# Design review: an antibody Fv against glutathione peroxidase

Target, glutathione peroxidase: MSDTPPDRLSSDPRSPFHNAEAMDRGVGIRFNGVERDNVEEYCISEGWVRVPVGKSKDRRGNPMTMKVKGTVEAWFRSPSAE

Starting Fv: VH: QVQLQESGPGLVKPSETLSLTCTVSGFSMSDYALHWVRQAPGKGLEWLGVIFDPGLIMYNTPFTSRLTISVDTSKNQFSLKLSSVTAADTAVYYCARLHKDAFDHWGQGTLVTVSS VL: EIVLTQSPDFQSVTPKEKVTITCRASQSVGDLLHWYQQKPDQSPKLLIKHADELESGIPSRFSGSGSGTDFTLTINSLEAEDAATYYCQQGDDLPITFGQGTKLEIK

Here is the predicted structure of the unmutated complex.
């Protein structure tokens, strides 16, 4: 029911897609069948993840990221406290 | 000094596998995404794929069934294999480093000709 | 996939003239648009990054502007050595894409 992660979620607190409750529960992400732990943002319905580009930084000193299209699955790592 | 250099056979027969190696120096491969780009004679630039650290590899859609990119960090090398080549795969092949969103360093390029 | 369309495809220019090359993206790329110069038988060389940042070692006659979908590369007072093909490239989304190129020749 509501015990699935949001369709789109960002770890950036400034993003409109940030969700502190989801981040507190921990979200597992699988991209194209492989679990990844370095995803900055995902969207399941649009089918993409945003990942760091090596250790490169953008012009503002933030990790440089790029959107990569593919199949996204997400799940909560801990159960709802309901 | 940051350097990238492509190497491999310049002539490949149709239906065989094109195999290239890019040797890097002056930077740590784990710190950057490394890319392959090609350019058919007289044509524009075509992006082939990227290797992200740690081990995420993405290919341009037309190449997903034929292209393999791999890395050997102990040798400061990353490689490209393109299977089942045809004359359409004749091109100059470049390896390139992405830094601050742009390709700031390119290899010199190596021409690969697919011909009988 | 983000399509980049350059204009013009080709331009023959007299030295000392101002040259303007445009690049239009099929969707917004913010400021993640970069410009390269490629001379015959050479690899591309980065000129401008992030739409308007001149790369170190590039002459100040080169400049870039724009954001979103419409971008411009400008060469003030063209030099003979600037005869080359120029490409725009977006770095916002994979697959990475390039414009089709603009070839400049000197009269």

The site comprises two strands, R50–P52 and T65–K69, the loop between them, and a nearby loop carrying R36 and N38. It mixes hydrophobic side chains (V53, M64, M66, V68) with basic ones (K55, R59, K67, K69). Binder residues carry H: or L: for the heavy or light chain, target residues have no prefix, and numbering is sequential along each chain.

All structures are predicted, and the outcomes are computed from them rather than measured. Each candidate is compared with the template, the best design so far.

## The heavy-chain face

H:S30->W, in CDR-H1, ranks about the same as the starting template. Serine and tryptophan both only graze G54, so the large ring finds no new packing, while H:A33 loses contact with V53.

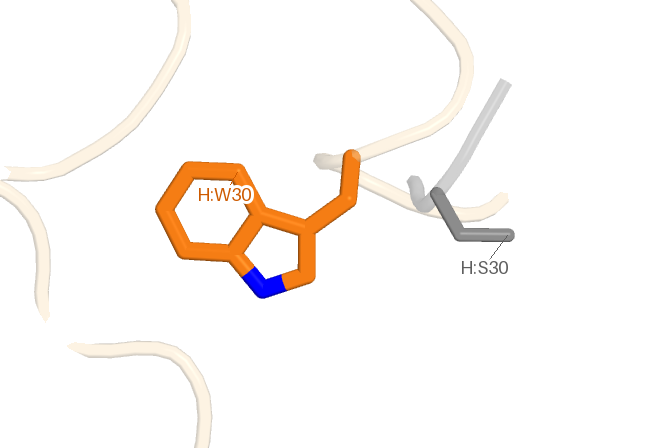
H:S30->W, with no target residue near enough to draw; close-ups show old side chains in gray, new ones in orange and target residues in blue. Throughout, dashed lines are the polar contacts of just the one model drawn; a bond that most other predictions lack is treated as absent in the text.

H:M58->E, in CDR-H2, leaves predicted affinity level. Glutamate packs against V68 as methionine does, perhaps through its aliphatic stem. Elsewhere, L:H50 gains a backbone hydrogen bond to R59, and H:A33 leaves V53.

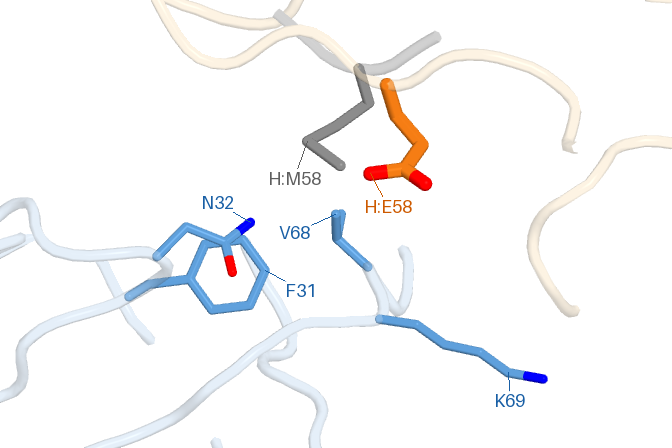
H:M58->E beside F31, N32, V68 and K69.

With H:D31->S, in CDR-H1, the ranking holds steady. Aspartate meets K55 through packing, a salt bridge and a backbone-to-backbone hydrogen bond. Serine keeps only the last, and some packing on V51, V53 and M66 also goes. The salt bridge therefore appears dispensable.

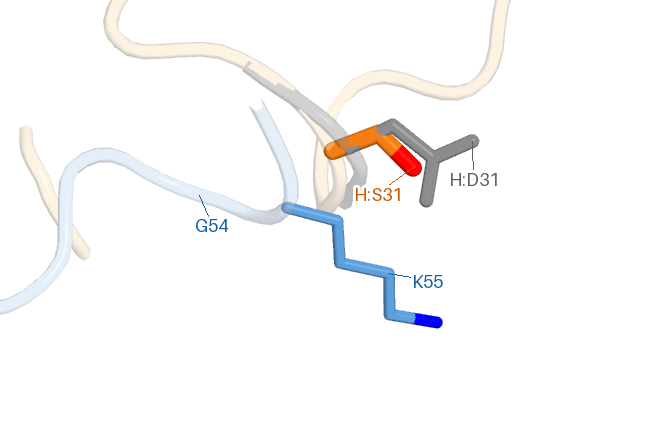
H:D31->S beside G54 and K55.

H:Y32->Q + H:D101->M makes no appreciable difference. H:Q32 stays peripheral, like the tyrosine, while methionine in CDR-H3 extends the packing from M64 to V53 and M66, and L:D92 pairs with R50. However, H:A33 and H:F52 lose V53 and H:L98 loses M64, suggesting that packing is merely redistributed.

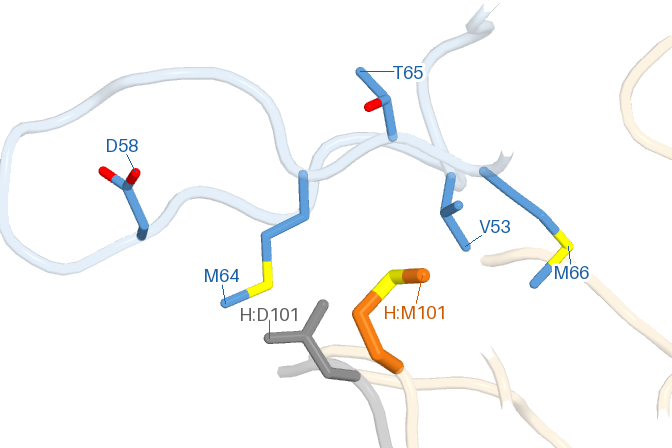
H:D101->M among V53, D58, M64, T65 and M66.

## Along the target loop from V53 to M64

H:F52->Y + L:E53->Q ranks worse. In the template, H:F52 of CDR-H2 lies against V51, V53 and V68, and L:E53 of CDR-L2 forms a salt bridge with R59. A hydroxyl among valines or the missing charge could be responsible, but the candidate has no reliable pose and the mutations are not separated.

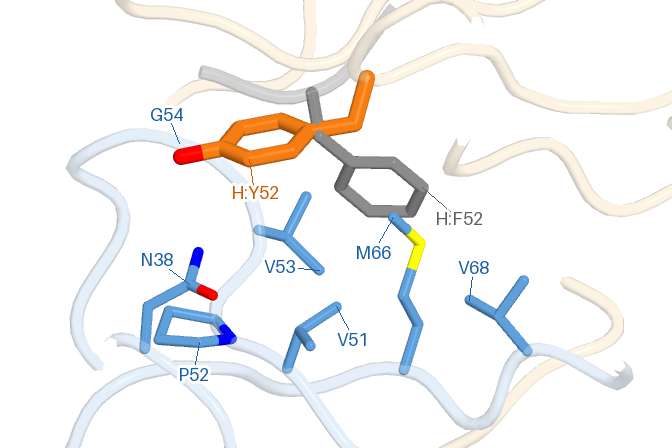
H:F52->Y among N38, V51, P52, V53, G54, M66 and V68.

Predicted affinity falls with H:D31->Q. The complex is too uncertain to show what becomes of the K55 contacts. Since neutral serine is tolerated here, glutamine's greater length is a likelier cause than the loss of charge.

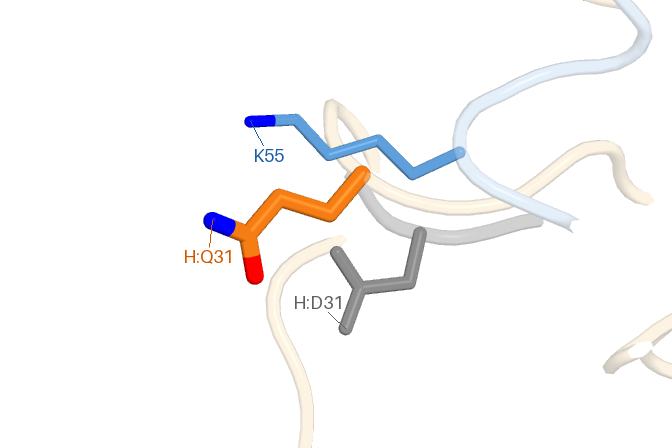
H:D31->Q beside K55.

L:G91->A, in CDR-L3, ranks alongside the template. Both residues just brush M66 and the other contacts are unchanged, so a methyl group seems to fit without contributing.

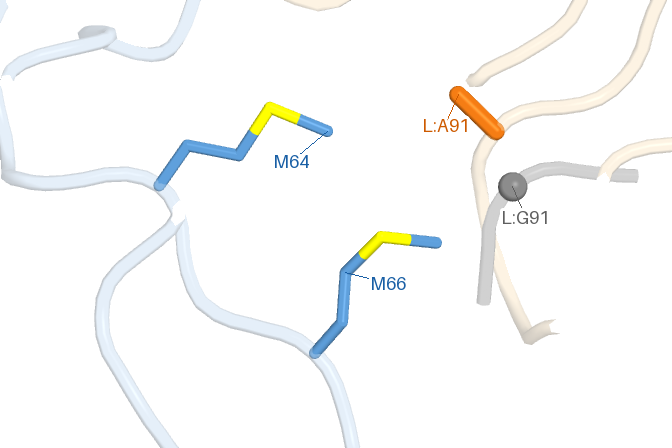
L:G91->A beside M64 and M66.

The pair H:S30->Y + L:H50->E ranks worse. It alters a residue at the fringe of G54 and a CDR-L2 histidine resting against R59, and the new contacts cannot be assigned. Tolerance of tryptophan at H:30 casts suspicion on the histidine's replacement, although neither mutation is tested alone.

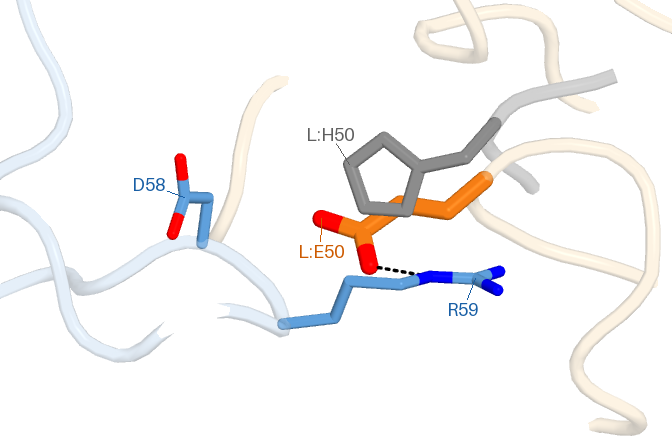
L:H50->E beside D58 and R59.

With L:E53->Y, predicted affinity falls. Tyrosine cannot reproduce glutamate's salt bridge to R59. No dependable pose emerges, but both candidates that remove this charge do worse, which suggests the acid matters on this template.

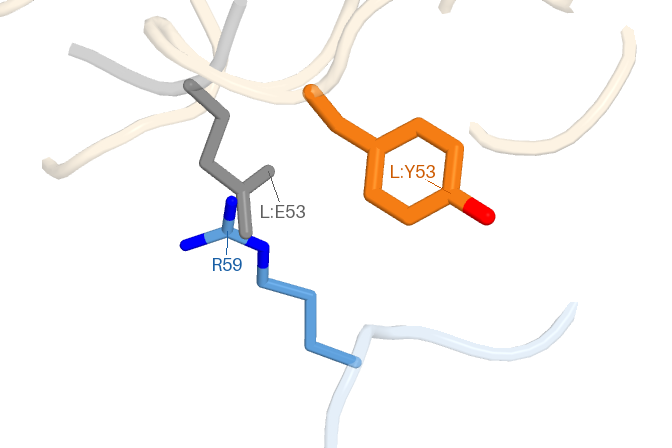
L:E53->Y beside R59.

H:D31->Y + H:D101->A also ranks worse, leaving the starting Fv as the template. The original aspartates contact K55 and M64 respectively, and their replacements cannot be placed with confidence. Excess bulk at H:31 would agree with the glutamine result, but trimming H:101 may also contribute.

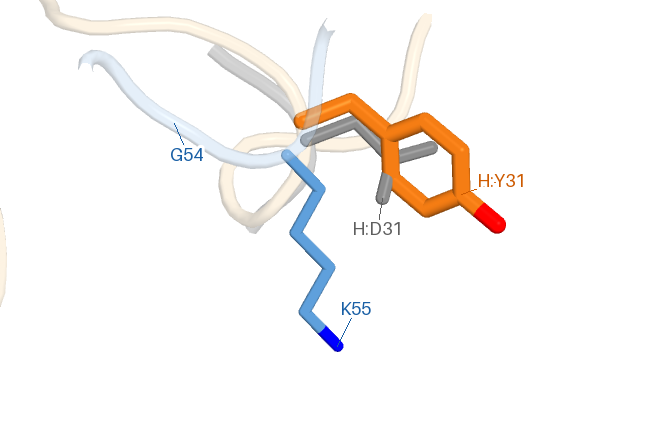
H:D31->Y beside G54 and K55.

## Around the T65–K69 strand

H:D101->N ranks far better and becomes the template. Asparagine retains the packing on M64 and adds a hydrogen bond to the T65 backbone. Its amide can donate a hydrogen bond where a carboxylate cannot, which plausibly explains why so small a change matters.

The rest of CDR-H3 engages too: H:H99 hydrogen-bonds to S56, and H:K100 forms a backbone hydrogen bond to S56 and bonds to the backbone of K57. The gain comes despite lost packing of H:A33 on V53, H:L98 on M64 and L:H50 on R59.

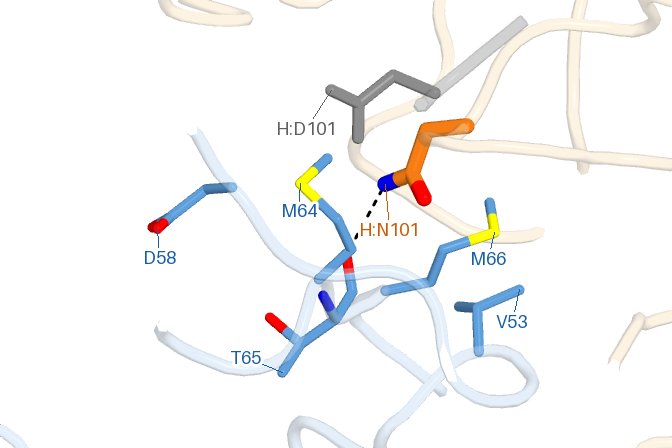
H:D101->N among V53, D58, M64, T65 and M66.

Predicted affinity rises with L:D93->E, in CDR-L3, and the mutation is carried forward. Aspartate only packs against K67, whereas glutamate also forms salt bridges with K67 and K69. The extra methylene probably brings the same charge within reach of both lysines. H:K100 gives up its bond to K57.

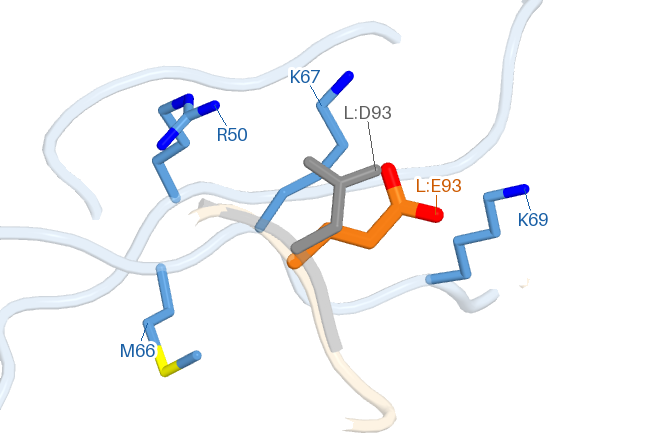
L:D93->E among R50, M66, K67 and K69.

L:G91->F + L:E93->R ranks far worse. A ring replaces the glycine skimming T65 and M66, and a positive charge replaces the partner of K67 and K69. Crowding and repulsion are both plausible, though there is no trustworthy pose to confirm either.

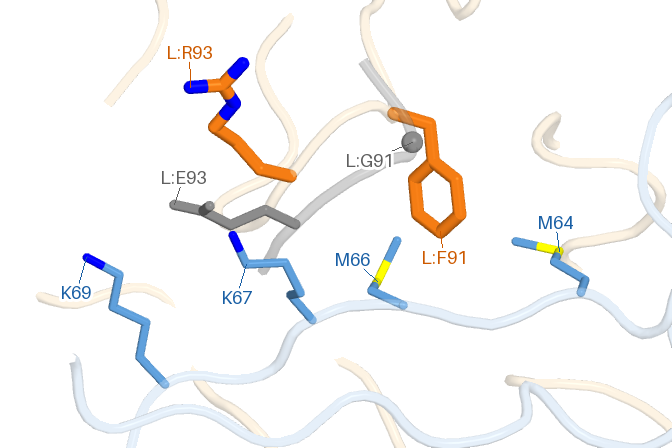
L:G91->F + L:E93->R among M64, M66, K67 and K69.

## The CDR-H1 rim and the surface around M66

H:S30->T has no real effect on the ranking. Like serine, threonine only skirts K55, consistent with a rim position that contributes little.

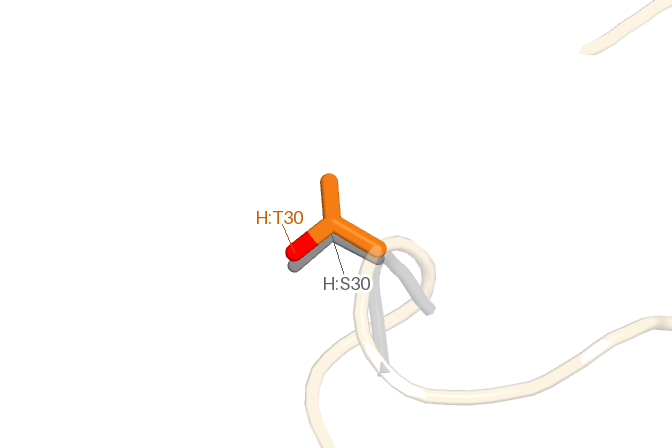
H:S30->T, with no target residue close enough to appear.

On its own, L:G91->F makes predicted affinity fall sharply. Glycine's slight contact with T65 and M66 gives way to an unresolved binding mode. Phenylalanine is thus enough for a large loss, probably for lack of room, and the separate cost of L:E93->R remains unknown.

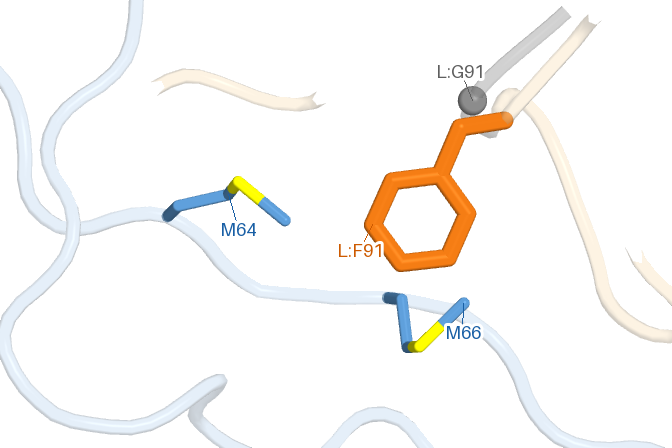
L:G91->F beside M64 and M66.

L:G91->D likewise ranks far worse. Aspartate hardly contacts M64 and M66, but H:N101 loses its bond to T65, L:D92 its salt bridge with R50, and H:L98 shifts from V53 to M64. Renewed R59 contacts from L:H50 and L:D52 do not compensate. The damage appears indirect, with size or charge here unsettling neighboring interactions.

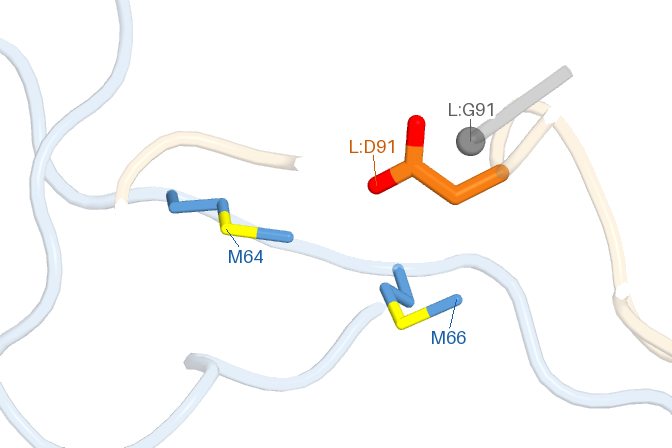
L:G91->D beside M64 and M66.

## N38 and the hydrophobic patch

H:G55->Q + L:I96->V ranks better, and both mutations enter the template. In CDR-H2, glycine's backbone hydrogen bond to R36 is replaced by one to N38, against which glutamine also packs. In CDR-L3, the shorter valine largely withdraws from M66.

Packing regroups around the target loop: H:A33 and H:L56 gain V53, and H:F52 gains G54 while leaving V51 and V68. H:D53 loses a salt bridge with R36. The new arrangement may fit better, but neither mutation can take the credit alone.

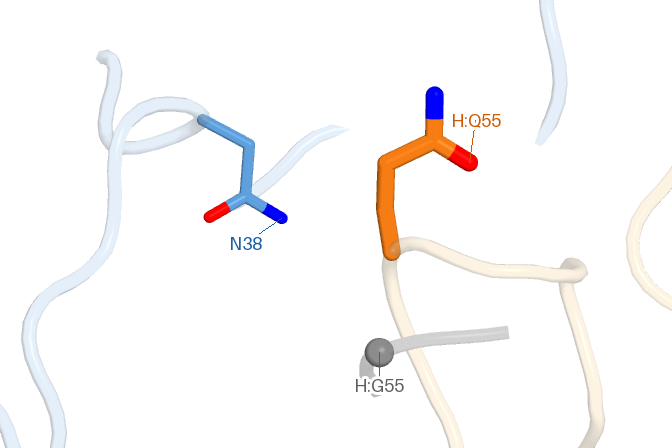
H:G55->Q beside N38, with the old binder superimposed on the new pose.

H:L98->S, in CDR-H3, leaves predicted affinity about where it was and is not kept. Serine surrenders most of leucine's contact with V53. New packing of H:K100 on M64 and L:V96 on M66 may offset the loss.

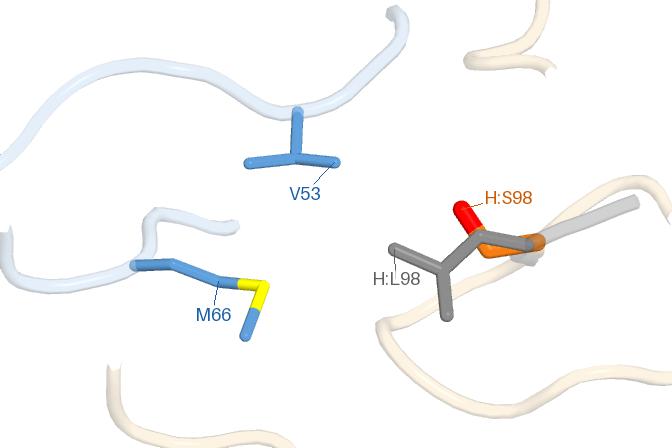
H:L98->S beside V53 and M66.

## The whole interface

The best design carries H:G55->Q + H:D101->N + L:D93->E + L:I96->V. It ranks far better than the start, and its interface is predicted with confidence.

Final Fv: VH: QVQLQESGPGLVKPSETLSLTCTVSGFSMSDYALHWVRQAPGKGLEWLGVIFDPQLIMYNTPFTSRLTISVDTSKNQFSLKLSSVTAADTAVYYCARLHKNAFDHWGQGTLVTVSS VL: EIVLTQSPDFQSVTPKEKVTITCRASQSVGDLLHWYQQKPDQSPKLLIKHADELESGIPSRFSGSGSGTDFTLTINSLEAEDAATYYCQQGDELPVTFGQGTKLEIK

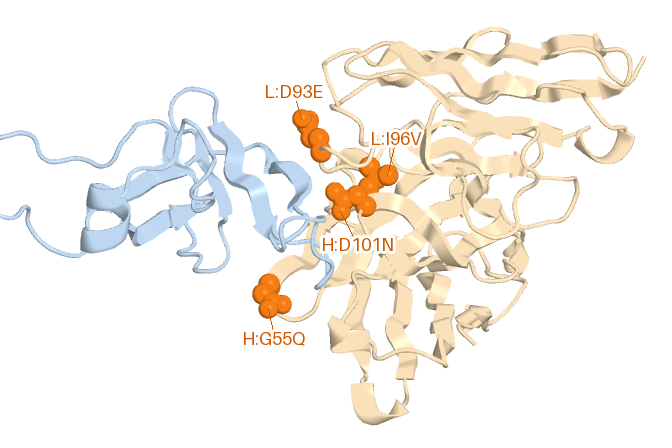
The final complex, with the target in pale blue, the binder in pale orange and side chains that differ from the start as orange spheres.

The predictions favor a binder that hydrogen-bonds to the target's backbone while covering its hydrophobic patch. The clearest preference is asparagine at H:101, against M64 and the T65 backbone, with H:K100 bonding to S56 nearby. H:D31 pairs backbones with K55, as L:D92 and L:L94 do with K67. Nonpolar H:A33, H:F52, H:L56 and H:L98 cover V53, although H:98 tolerates serine, and L:L94 covers M66 and V68. Glutamine at H:55 and valine at L:96 are favored as a pair.

Acids suit the basic strands: L:D92 pairs with R50, and glutamate outranks aspartate at L:93. In the final model L:E93 packs against K67 and K69 without its earlier salt bridges, so reach may matter as well as charge.

The predictions also favor glycine or alanine at L:91 and aspartate or serine at H:31. They argue against phenylalanine or aspartate at L:91 and glutamine at H:31. Candidates that replace L:H50 or L:E53 rank worse on the starting template, so both are safer retained, even though their R59 contacts are absent from the final interface.